# An antibody against the strands of a MaoC family dehydratase

An arginine stood out in the site studied here, its long, positively charged side chain set among acidic residues and leucines on a surface built mainly of strands. The target was a MaoC family dehydratase from Rummeliibacillus, possibly a single domain of it, and the binder was an antibody Fv. All structures and binding outcomes were predictions, untested by experiment.

Target sequence: MKKFITAEEILHYAKISKDNASIHIDKRAAQNAGFERPIVHGMYLMGFAQSIYLKAHPHQWIRQYEMRFLHSLLVDQEIELDFDVQENFVQVCCSTLGQQSIALGTFYVKEWDS

Starting antibody: VH: EVQLQQSGTVLARPGTSVKMSCKASGYTFTRGSIHWVKQRPGQGLEWIGSINPEDGKTNYKQKFKGKAKLTAVTSASTAYMEVNSLTNEDSAVYYCTRQNVYGILDYWGQGTLVTVSA VL: DIQMTQTTSSLSASLGDRVTIGCRASQDIKLRLNWYQQKPDGAVRLLIYYSNALESGVPSRFSGSGSGTHFSLTISNLEQEDIGTYFCHQNRNSRTTFGSGTKLEIK

Predicted starting complex, target first:
Amino acid sequence: MKKFITAEEILHYAKISKDNASIHIDKRAAQNAGFERPIVHGMYLMGFAQSIYLKAHPHQWIRQYEMRFLHSLLVDQEIELDFDVQENFVQVCCSTLGQQSIALGTFYVKEWDS
Amino acid sequence: EVQLQQSGTVLARPGTSVKMSCKASGYTFTRGSIHWVKQRPGQGLEWIGSINPEDGKTNYKQKFKGKAKLTAVTSASTAYMEVNSLTNEDSAVYYCTRQNVYGILDYWGQGTLVTVSA
Amino acid sequence: DIQMTQTTSSLSASLGDRVTIGCRASQDIKLRLNWYQQKPDGAVRLLIYYSNALESGVPSRFSGSGSGTHFSLTISNLEQEDIGTYFCHQNRNSRTTFGSGTKLEIK
């Protein structure tokens, strides 16, 4: 699954989540920290991966979710999500099309009773 | 600190069996599978199989099915591998390694040397 | 099963050199490629996971790259302690496999 994450989407997320750290929204602050452009929130990636998975699996819920952030992701960049679905858990890798690993996630799923 | 402590060197005769151990510490033993890896003298690393200590479920490389048996005792935080019908081809160092929640073999035991000779 | 190929079985280099070790997978493993170092005494440790993520405590002179079927490990500014054998490893599926290894010697 591929997704282009825009600076506009991240500005909107920062406002809604109340995580307005300048490294995510201000180009000069990002440059002072050593990044060409502002960076995407780790929590945005975590929520996005969960949303994509659950949309495809509407009768499941996540009882536990862990994510490790490996490299920062610049705004205005395309990512790829690779889901590896196992019997009791799901592993997801978030990467750039330049083939850099950004984040690894593992979440444990259960079927819910209707 | 995560540690995997393996049992000591074994000298064995052809046709016999050996059972070696891998004692885990520094993490919750049921939160990750234990994998076993074979290395013959001067050779590379060859995956044997894995066991999930939580439910005892195993996976084996095809050539080791019936040759190696993986078990785990959760109360002792210890995984075991038994290799039967030993031949000279079973002379090797055997490693245990743990798989973390992200599927990565991040800690390794020191290895158990098994030497099979007539 | 997925075959992992390291065509260079041994490599000799000088202190301070930049060394690159290659690895090929028989099918697309995306980024699910890891690198291990085996010291001469047999101790094995993780260096790089998911192609290019550096394991905690590993010197930054180690780096990884690649995706799909072609991968490389690079050691910049080679040091004496880097003597050993380097293995690539895939964890794309539950039947994980290792490359044959590349032995690194210092001239």
């Amino acid at each position: 699954m591929k997704k282009f994450i825009t600076a506009e989407e991240i500005l909107h997320y920062a406002k809604i989540s109340k995580d307005n750290a300048s490294i995510h929204i201000d180009k000069r602050a990002a440059q002072n920290a050593g990044f060409e452009r502002p960076i995407v929130h780790g929590m945005y990636l975590m929520g996005f991966a969960q949303s994509i998975y659950l949309k495809a699996h509407p009768h499941q819920w996540i009882r536990q979710y862990e994510m490790r952030f490996l490299h920062s992701l610049l705004v205005d960049q395309e990512i790829e999500l690779d889901f590896d679905v196992q019997e009791n858990f799901v592993q997801v890798c978030c990467s750039t099309l330049g083939q850099q690993s950004i984040a690894l996630g593992t979440f444990y799923v259960k079927e819910w009773d209707s | 600190e995560v540690q995997l402590q393996q049992s000591g060197t074994v000298l064995a005769r052809p046709g016999t069996s050996v059972k070696m151990s891998c004692k885990a510490s520094g993490y919750t033993f049921t939160r990750g599978s234990i994998h076993w890896v074979k290395q013959r003298p001067g050779q590379g690393l060859e995956w044997i199989g894995s066991i999930n200590p939580e439910d005892g479920k195993t996976n084996y490389k095809q050539k080791f099915k019936g040759k190696a048996k993986l078990t785990a005792v959760t109360s002792a935080s210890t995984a075991y591998m038994e290799v039967n019908s030993l031949t000279n081809e079973d002379s090797a160092v055997y490693y245990c390694t743990r798989q973390n929640v992200y599927g990565i073999l991040d800690y390794w035991g020191q290895g158990t040397l098994v030497t099979v000779s007539a | 099963d997925i075959q992992m190929t390291q065509t260079t079985s041994s490599l000799s280099a000088s202190l301070g050199d930049r060394v690159t070790i290659g690895c090929r997978a028989s099918q697309d493993i995306k980024l699910r490629l890891n690198w291990y170092q085996q010291k001469p005494d047999g101790a094995v440790r993780l260096l790089i996971y998911y192609s290019n993520a550096l394991e905690s405590g590993v010197p930054s002179r180690f780096s990884g790259s690649g995706s799909g079927t072609h991968f490389s490990l690079t050691i910049s500014n080679l040091e004496q302690e880097d003597i050993g054998t380097y293995f690539c490893h895939q964890n794309r599926n539950s039947r994980t496999t290792f490359g044959s290894g590349t032995k690194l010697e210092i001239k």

Numbering runs sequentially along each chain, without an antibody numbering scheme. Antibody residues are marked heavy or light, and unmarked residues, such as that arginine, R68, belong to the target. Each step was compared with the parent sequence, the best design up to that point.

## The light chain beside Q99 and S101

Step 1 combined light L31Y and light N52L. The leucine, in CDR-L1, had rested against Q99 and S101, while the asparagine, in CDR-L2, had hydrogen-bonded to both backbones and to the S101 side chain. Predicted affinity fell sharply. No reliable pose emerged, so the cause could only be inferred: leucine cannot form side-chain hydrogen bonds, and tyrosine may have been too bulky.

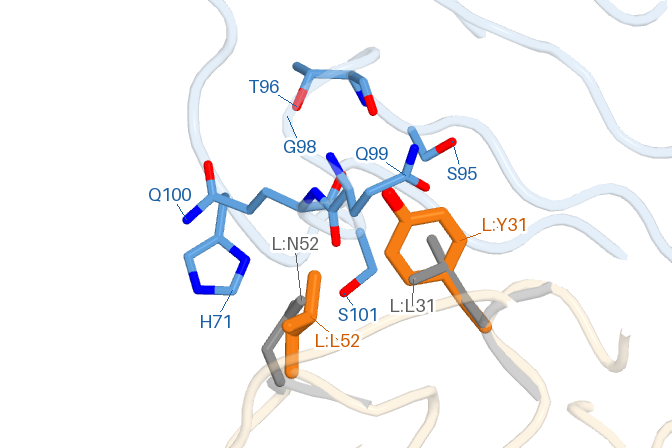
Light L31Y and light N52L near Q99, Q100 and S101, laid onto the parent's pose, with old side chains gray, new ones orange and target residues blue. Dashes in these pictures mark polar contacts in a single prediction; the discussion ignores those that don't recur across predictions.

Step 2 replaced the same packing leucine and hydrogen-bonding asparagine through light L31F and light N52H. The predicted effect was strongly negative, and the model could not place the antibody with confidence. Histidine can form hydrogen bonds, so polarity alone was apparently insufficient, though either new ring could have crowded the site.

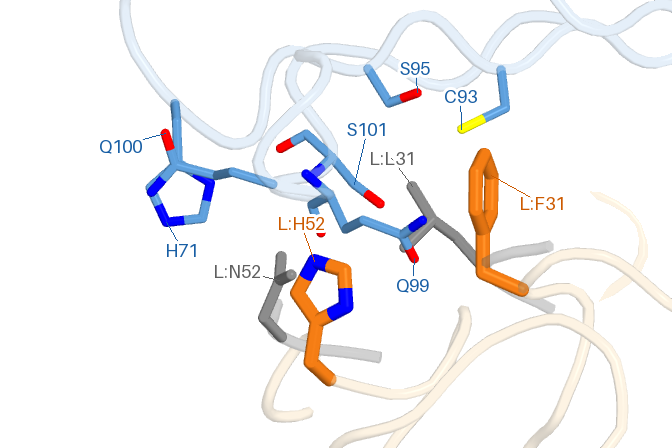
Light N52H and light L31F beside C93, Q99, Q100 and S101.

Step 3 joined light N52H, at the S101 contact, to heavy G103R and light R32Y. The CDR-H3 glycine had only grazed Q91, and the CDR-L1 arginine had formed a salt bridge with D82. By the model, this variant was far less likely to bind, and its pose was uncertain. Added bulk or the removal of the charge facing D82 could have been responsible. The starting design remained the parent sequence.

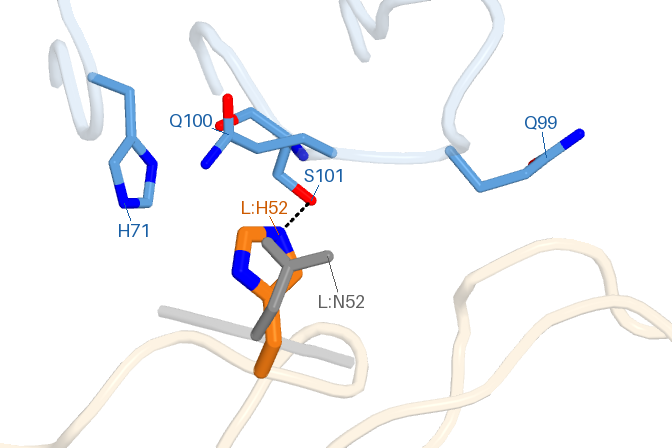
Light N52H with H71, Q99, Q100 and S101.

## CDR-H3 along the R68 strand

Step 4 introduced heavy D55N, heavy Y102F and light N52T. The CDR-H2 aspartate had no lasting contact, the CDR-H3 tyrosine lay across E66, M67, R68, L104 and G105, and the asparagine bonded to Q99 and S101. The modelled interaction got stronger, and all three substitutions entered the parent sequence. Heavy F102 covered the same patch, while heavy N55 remained uninvolved. Light T52 kept the hydrogen bonds to S101 and leaned on Q100. Phenylalanine may have spared the cost of burying a hydroxyl, and threonine offered a compact polar group, but their contributions could not be separated.

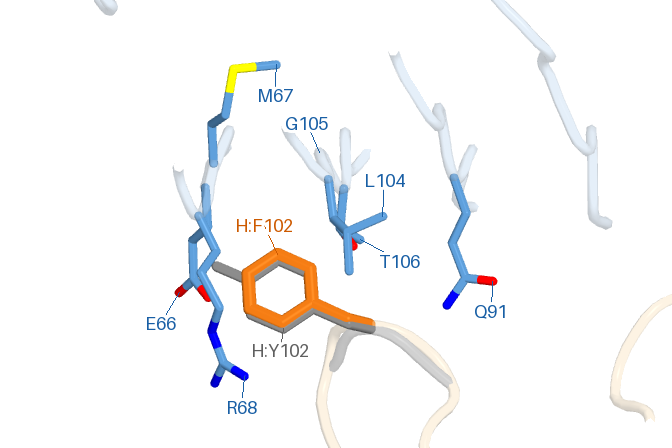
Heavy Y102F against E66, M67, R68, L104 and G105.

Step 5 made heavy N100D, where the CDR-H3 asparagine had brushed R68, and light T96N, at a CDR-L3 position with no steady contact. Predicted affinity rose, and both were carried forward. Heavy D100 formed a salt bridge with R68, plausibly a useful gain of charge with little change of shape, while light N96 stayed clear of the target. The benefit may also have come from elsewhere: light R32 gained hydrogen bonds to the backbones of D82 and Q91, and the light N93 backbone bonded to D84, although heavy V101 lost its bond to Q91.

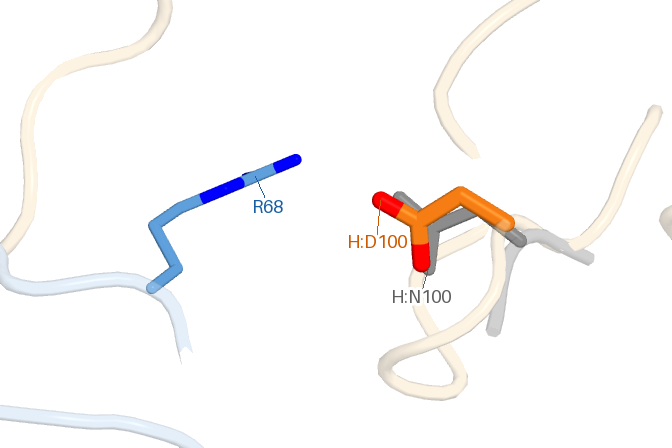
Heavy N100D beside R68.

## CDR-L2 and the patch between S101 and E66

Step 6 paired light T52F with light S94A. The threonine had bonded to the backbone and side chain of S101, and the CDR-L3 serine had skimmed Q86. Predicted affinity decreased steeply. Light F52 packed against Q100 and S101 without those bonds, and the light A94 backbone bonded to Q86. Light Y50 also lost a backbone bond to S101, and heavy K57 its salt bridge with E87. Packing seemed a poor replacement for hydrogen bonding at S101, though the alanine could have contributed.

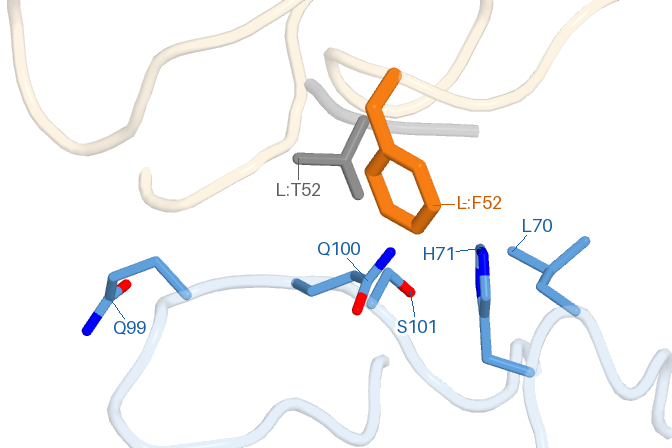
Light T52F near Q99, Q100 and S101.

In step 7, heavy R31N replaced the CDR-H1 arginine paired with E66, and light A53P replaced a CDR-L2 alanine resting on L70. Predicted affinity was essentially unchanged, and the parent sequence stood. Heavy N31 made no steady contact, and light P53 only grazed L70 and S101. The heavy D100 bridge to R68 and a light T52 bond to S101 disappeared, perhaps offset by a new light R32 bridge to D84 and by light Y50 packing on Q91.

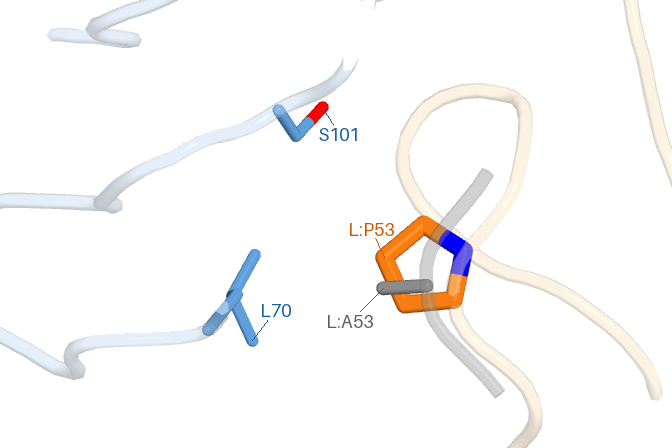
Light A53P beside L70 and S101.

Step 8 comprised heavy F102Y and heavy I104E. The phenylalanine had spanned E66, M67, R68, L104 and G105, and the nearby isoleucine had lightly touched R68 and L104. The modelled interaction got weaker, so neither was kept. Heavy Y102 gained a backbone bond to Q91 but left L104 and G105. Heavy E104 merely brushed L104 and found no salt bridge, while the bridges to R68 and E87 were lost. Tyrosine had covered the whole patch in the starting design, so the new charge beside a leucine may have mattered as much as the hydroxyl.

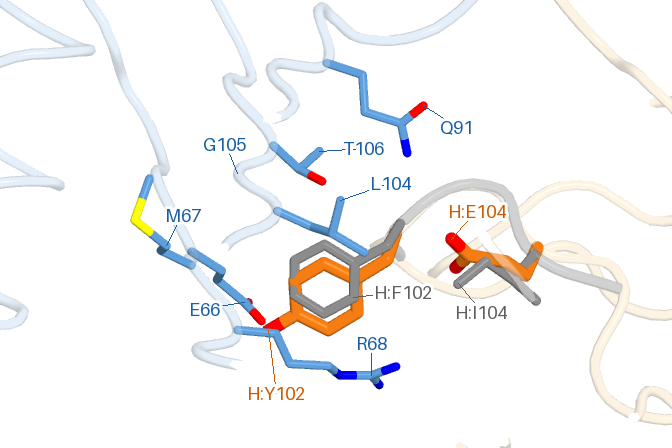
Heavy F102Y and heavy I104E with E66, M67, R68, Q91 and L104.

Step 9 brought together light T52I, light N93M and light S94D. The old residues had, respectively, hydrogen-bonded to S101, bonded through the backbone to D84 and grazed Q86. The predicted effect was large and negative. Light M93 preserved the backbone bond, but light I52 only packed on S101, and light D94 pressed on Q86 close to the like charge of E87. Isoleucine branches as threonine does but lacks its hydroxyl, so lost hydrogen bonding and charge repulsion were both plausible causes.

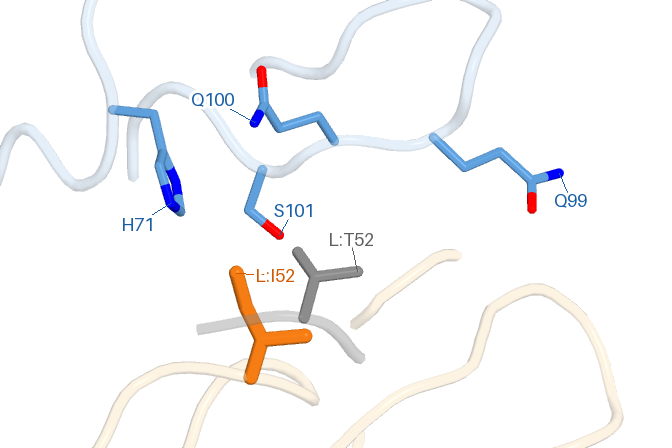
Light T52I near Q99, Q100 and S101.

Step 10 consisted of heavy F102K, light K30R and light N93H. The phenylalanine had covered the patch around R68, the CDR-L1 lysine had bridged to E80 and rested on D82, and the asparagine's backbone had bonded to D84. Predicted affinity fell a long way. Light R30 bridged to D82 instead, and light H93 added contacts with D84. Heavy K102, however, gave up the ring's packing and set a positive charge near R68, which lost its bridge to heavy D100. That exchange seemed the likeliest cause.

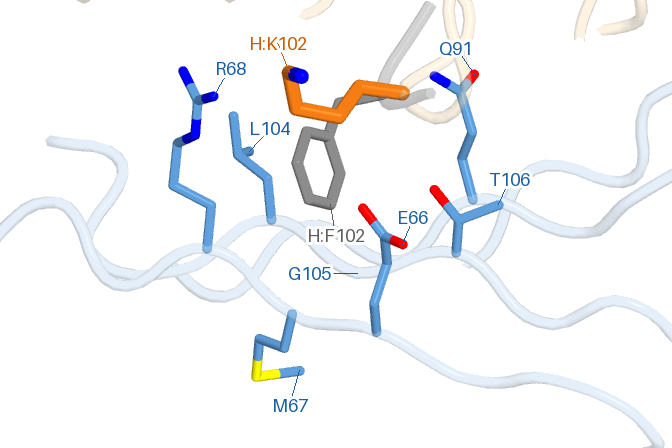
Heavy F102K with E66, M67, R68, Q91 and L104.

Step 11 made light L31V, where leucine had been packing on C93, G98 and S101, and light A53D, where alanine had touched L70. The predicted effect was about neutral, and neither substitution was retained. Light V31 settled against S95 and Q99, and light D53 hydrogen-bonded to H71. R68 lost its bonds to heavy D100 and light Y49, while CDR-H2 gained contacts with E87 and N88. Both light-chain positions seemed able to find other partners with modestly sized side chains.

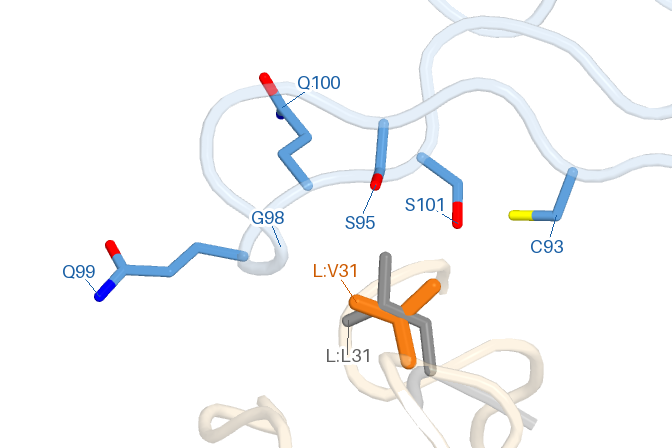
Light L31V among C93, S95, G98, Q99 and S101.

## From R68 across to Q86 and F89

Step 12 combined heavy F102P and light S94I, replacing the ring on the R68 patch and the serine that skimmed Q86. The model judged the variant much less likely to bind. Heavy P102 touched F89 and T106 and bonded through its backbone to Q91, leaving the ring's former patch, while heavy V101 lost its backbone bond to T106. Light I94 packed on Q86. Proline probably lacked the necessary reach and may have reshaped the loop, although the isoleucine could not be excluded as a cause.

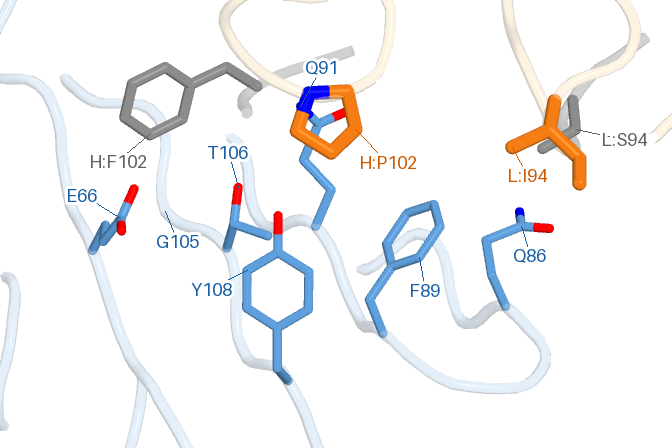
Heavy F102P and light S94I with Q86, F89, Q91 and T106.

Step 13 introduced heavy G103D, light R92A and light S94T. The glycine and serine had marginal contacts with Q91 and Q86, respectively, and the CDR-L3 arginine had bridged to D82. Predicted affinity decreased greatly. Light A92 lost contact, light T94 remained marginal, and heavy D103 packed on Q91 near the like charge of D84. The hydrogen bonds that light R32 and light N93 had gained in step 5 also vanished. Removing a positive charge and adding a negative one probably suited this acidic strand poorly.

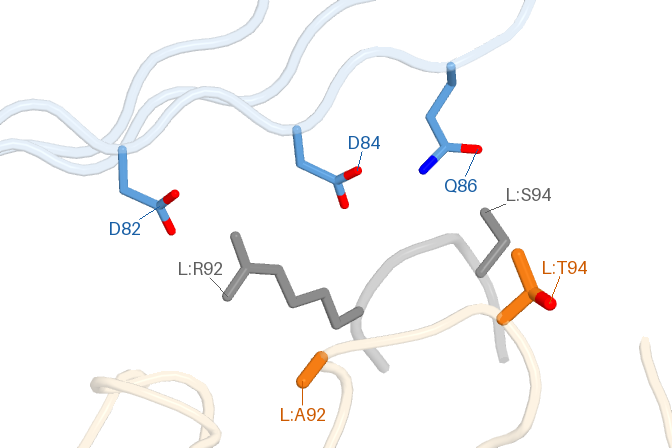
Light S94T and light R92A beside D82, D84 and Q86.

In step 14, heavy G103S replaced the glycine near Q91, and light Y49L replaced a framework tyrosine that bonded to R68 and packed on L70 and L104. The modelled interaction stayed about as strong, leaving the parent sequence in place. Heavy S103 grazed F89 and Q91, and light L49 packed on R68. That arginine exchanged heavy D100 for light E55 as its salt-bridge partner, which may have cushioned the loss of the tyrosine.

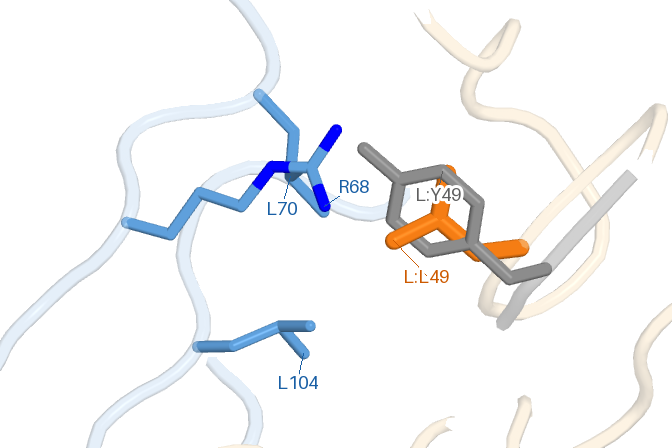
Light Y49L with R68, L70 and L104.

Step 15 paired heavy S33F, at a CDR-H1 serine with no steady contact, with light N91F, at a CDR-L3 asparagine that brushed D84. Predicted affinity increased, and both were kept. Heavy F33 packed against Q86, E87 and F89, whereas light F91 still hardly met D84. E87 traded its salt bridge with heavy K57 for hydrogen bonds from heavy N52 and heavy N55. The new aromatic contact was the most evident explanation, although neither substitution was tested alone.

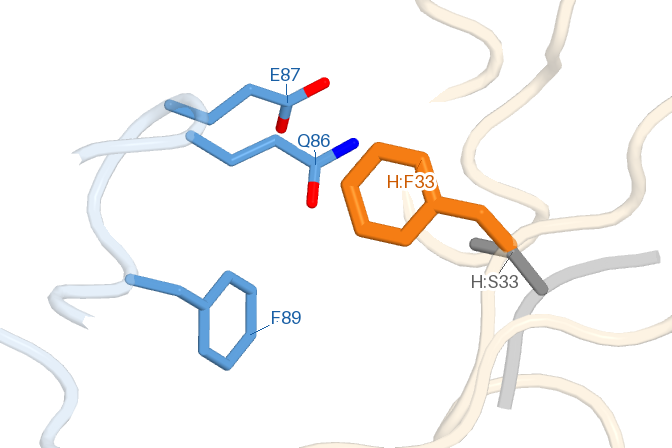
Heavy S33F against Q86, E87 and F89.

## The interface as a whole

The design from step 15 was the best overall, with a confidently modelled interface and a predicted affinity far above that of the start. It carried heavy S33F, D55N, N100D and Y102F, together with light N52T, N91F and T96N.

Final antibody: VH: EVQLQQSGTVLARPGTSVKMSCKASGYTFTRGFIHWVKQRPGQGLEWIGSINPENGKTNYKQKFKGKAKLTAVTSASTAYMEVNSLTNEDSAVYYCTRQDVFGILDYWGQGTLVTVSA VL: DIQMTQTTSSLSASLGDRVTIGCRASQDIKLRLNWYQQKPDGAVRLLIYYSTALESGVPSRFSGSGSGTHFSLTISNLEQEDIGTYFCHQFRNSRNTFGSGTKLEIK

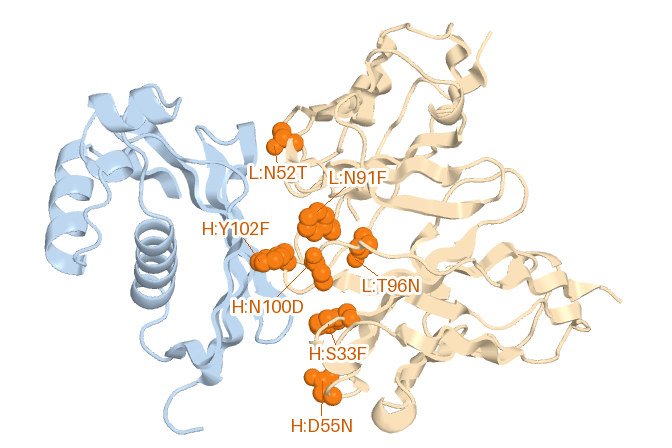
The whole final complex, with the target pale blue, the antibody pale orange and side chains that differ from the start as orange spheres.

The predictions favored a phenylalanine at heavy 102, lying across R68 and L104, and another at heavy 33, against Q86, E87 and F89. At S101 they favored a small hydrogen-bonding side chain at light 52, threonine in the best design, with an aliphatic neighbor at light 31. They also favored positive charge facing E80, D82 and D84, supplied by light K30 and R32, and aspartate at heavy 100 opposite R68. Individual salt bridges to R68, E66 and E87 could nevertheless be lost without a net predicted penalty when other contacts formed.

The predictions disfavored rings at light 31, rings or nonpolar side chains at light 52, lysine or proline at heavy 102, charge at heavy 103 or 104, and acidic groups near D84 or E87. Every replacement of light S94 also accompanied a large predicted loss, which its faint contact did not explain. Because substitutions always came in groups, these preferences remained inferences from recurring patterns and modelled contacts.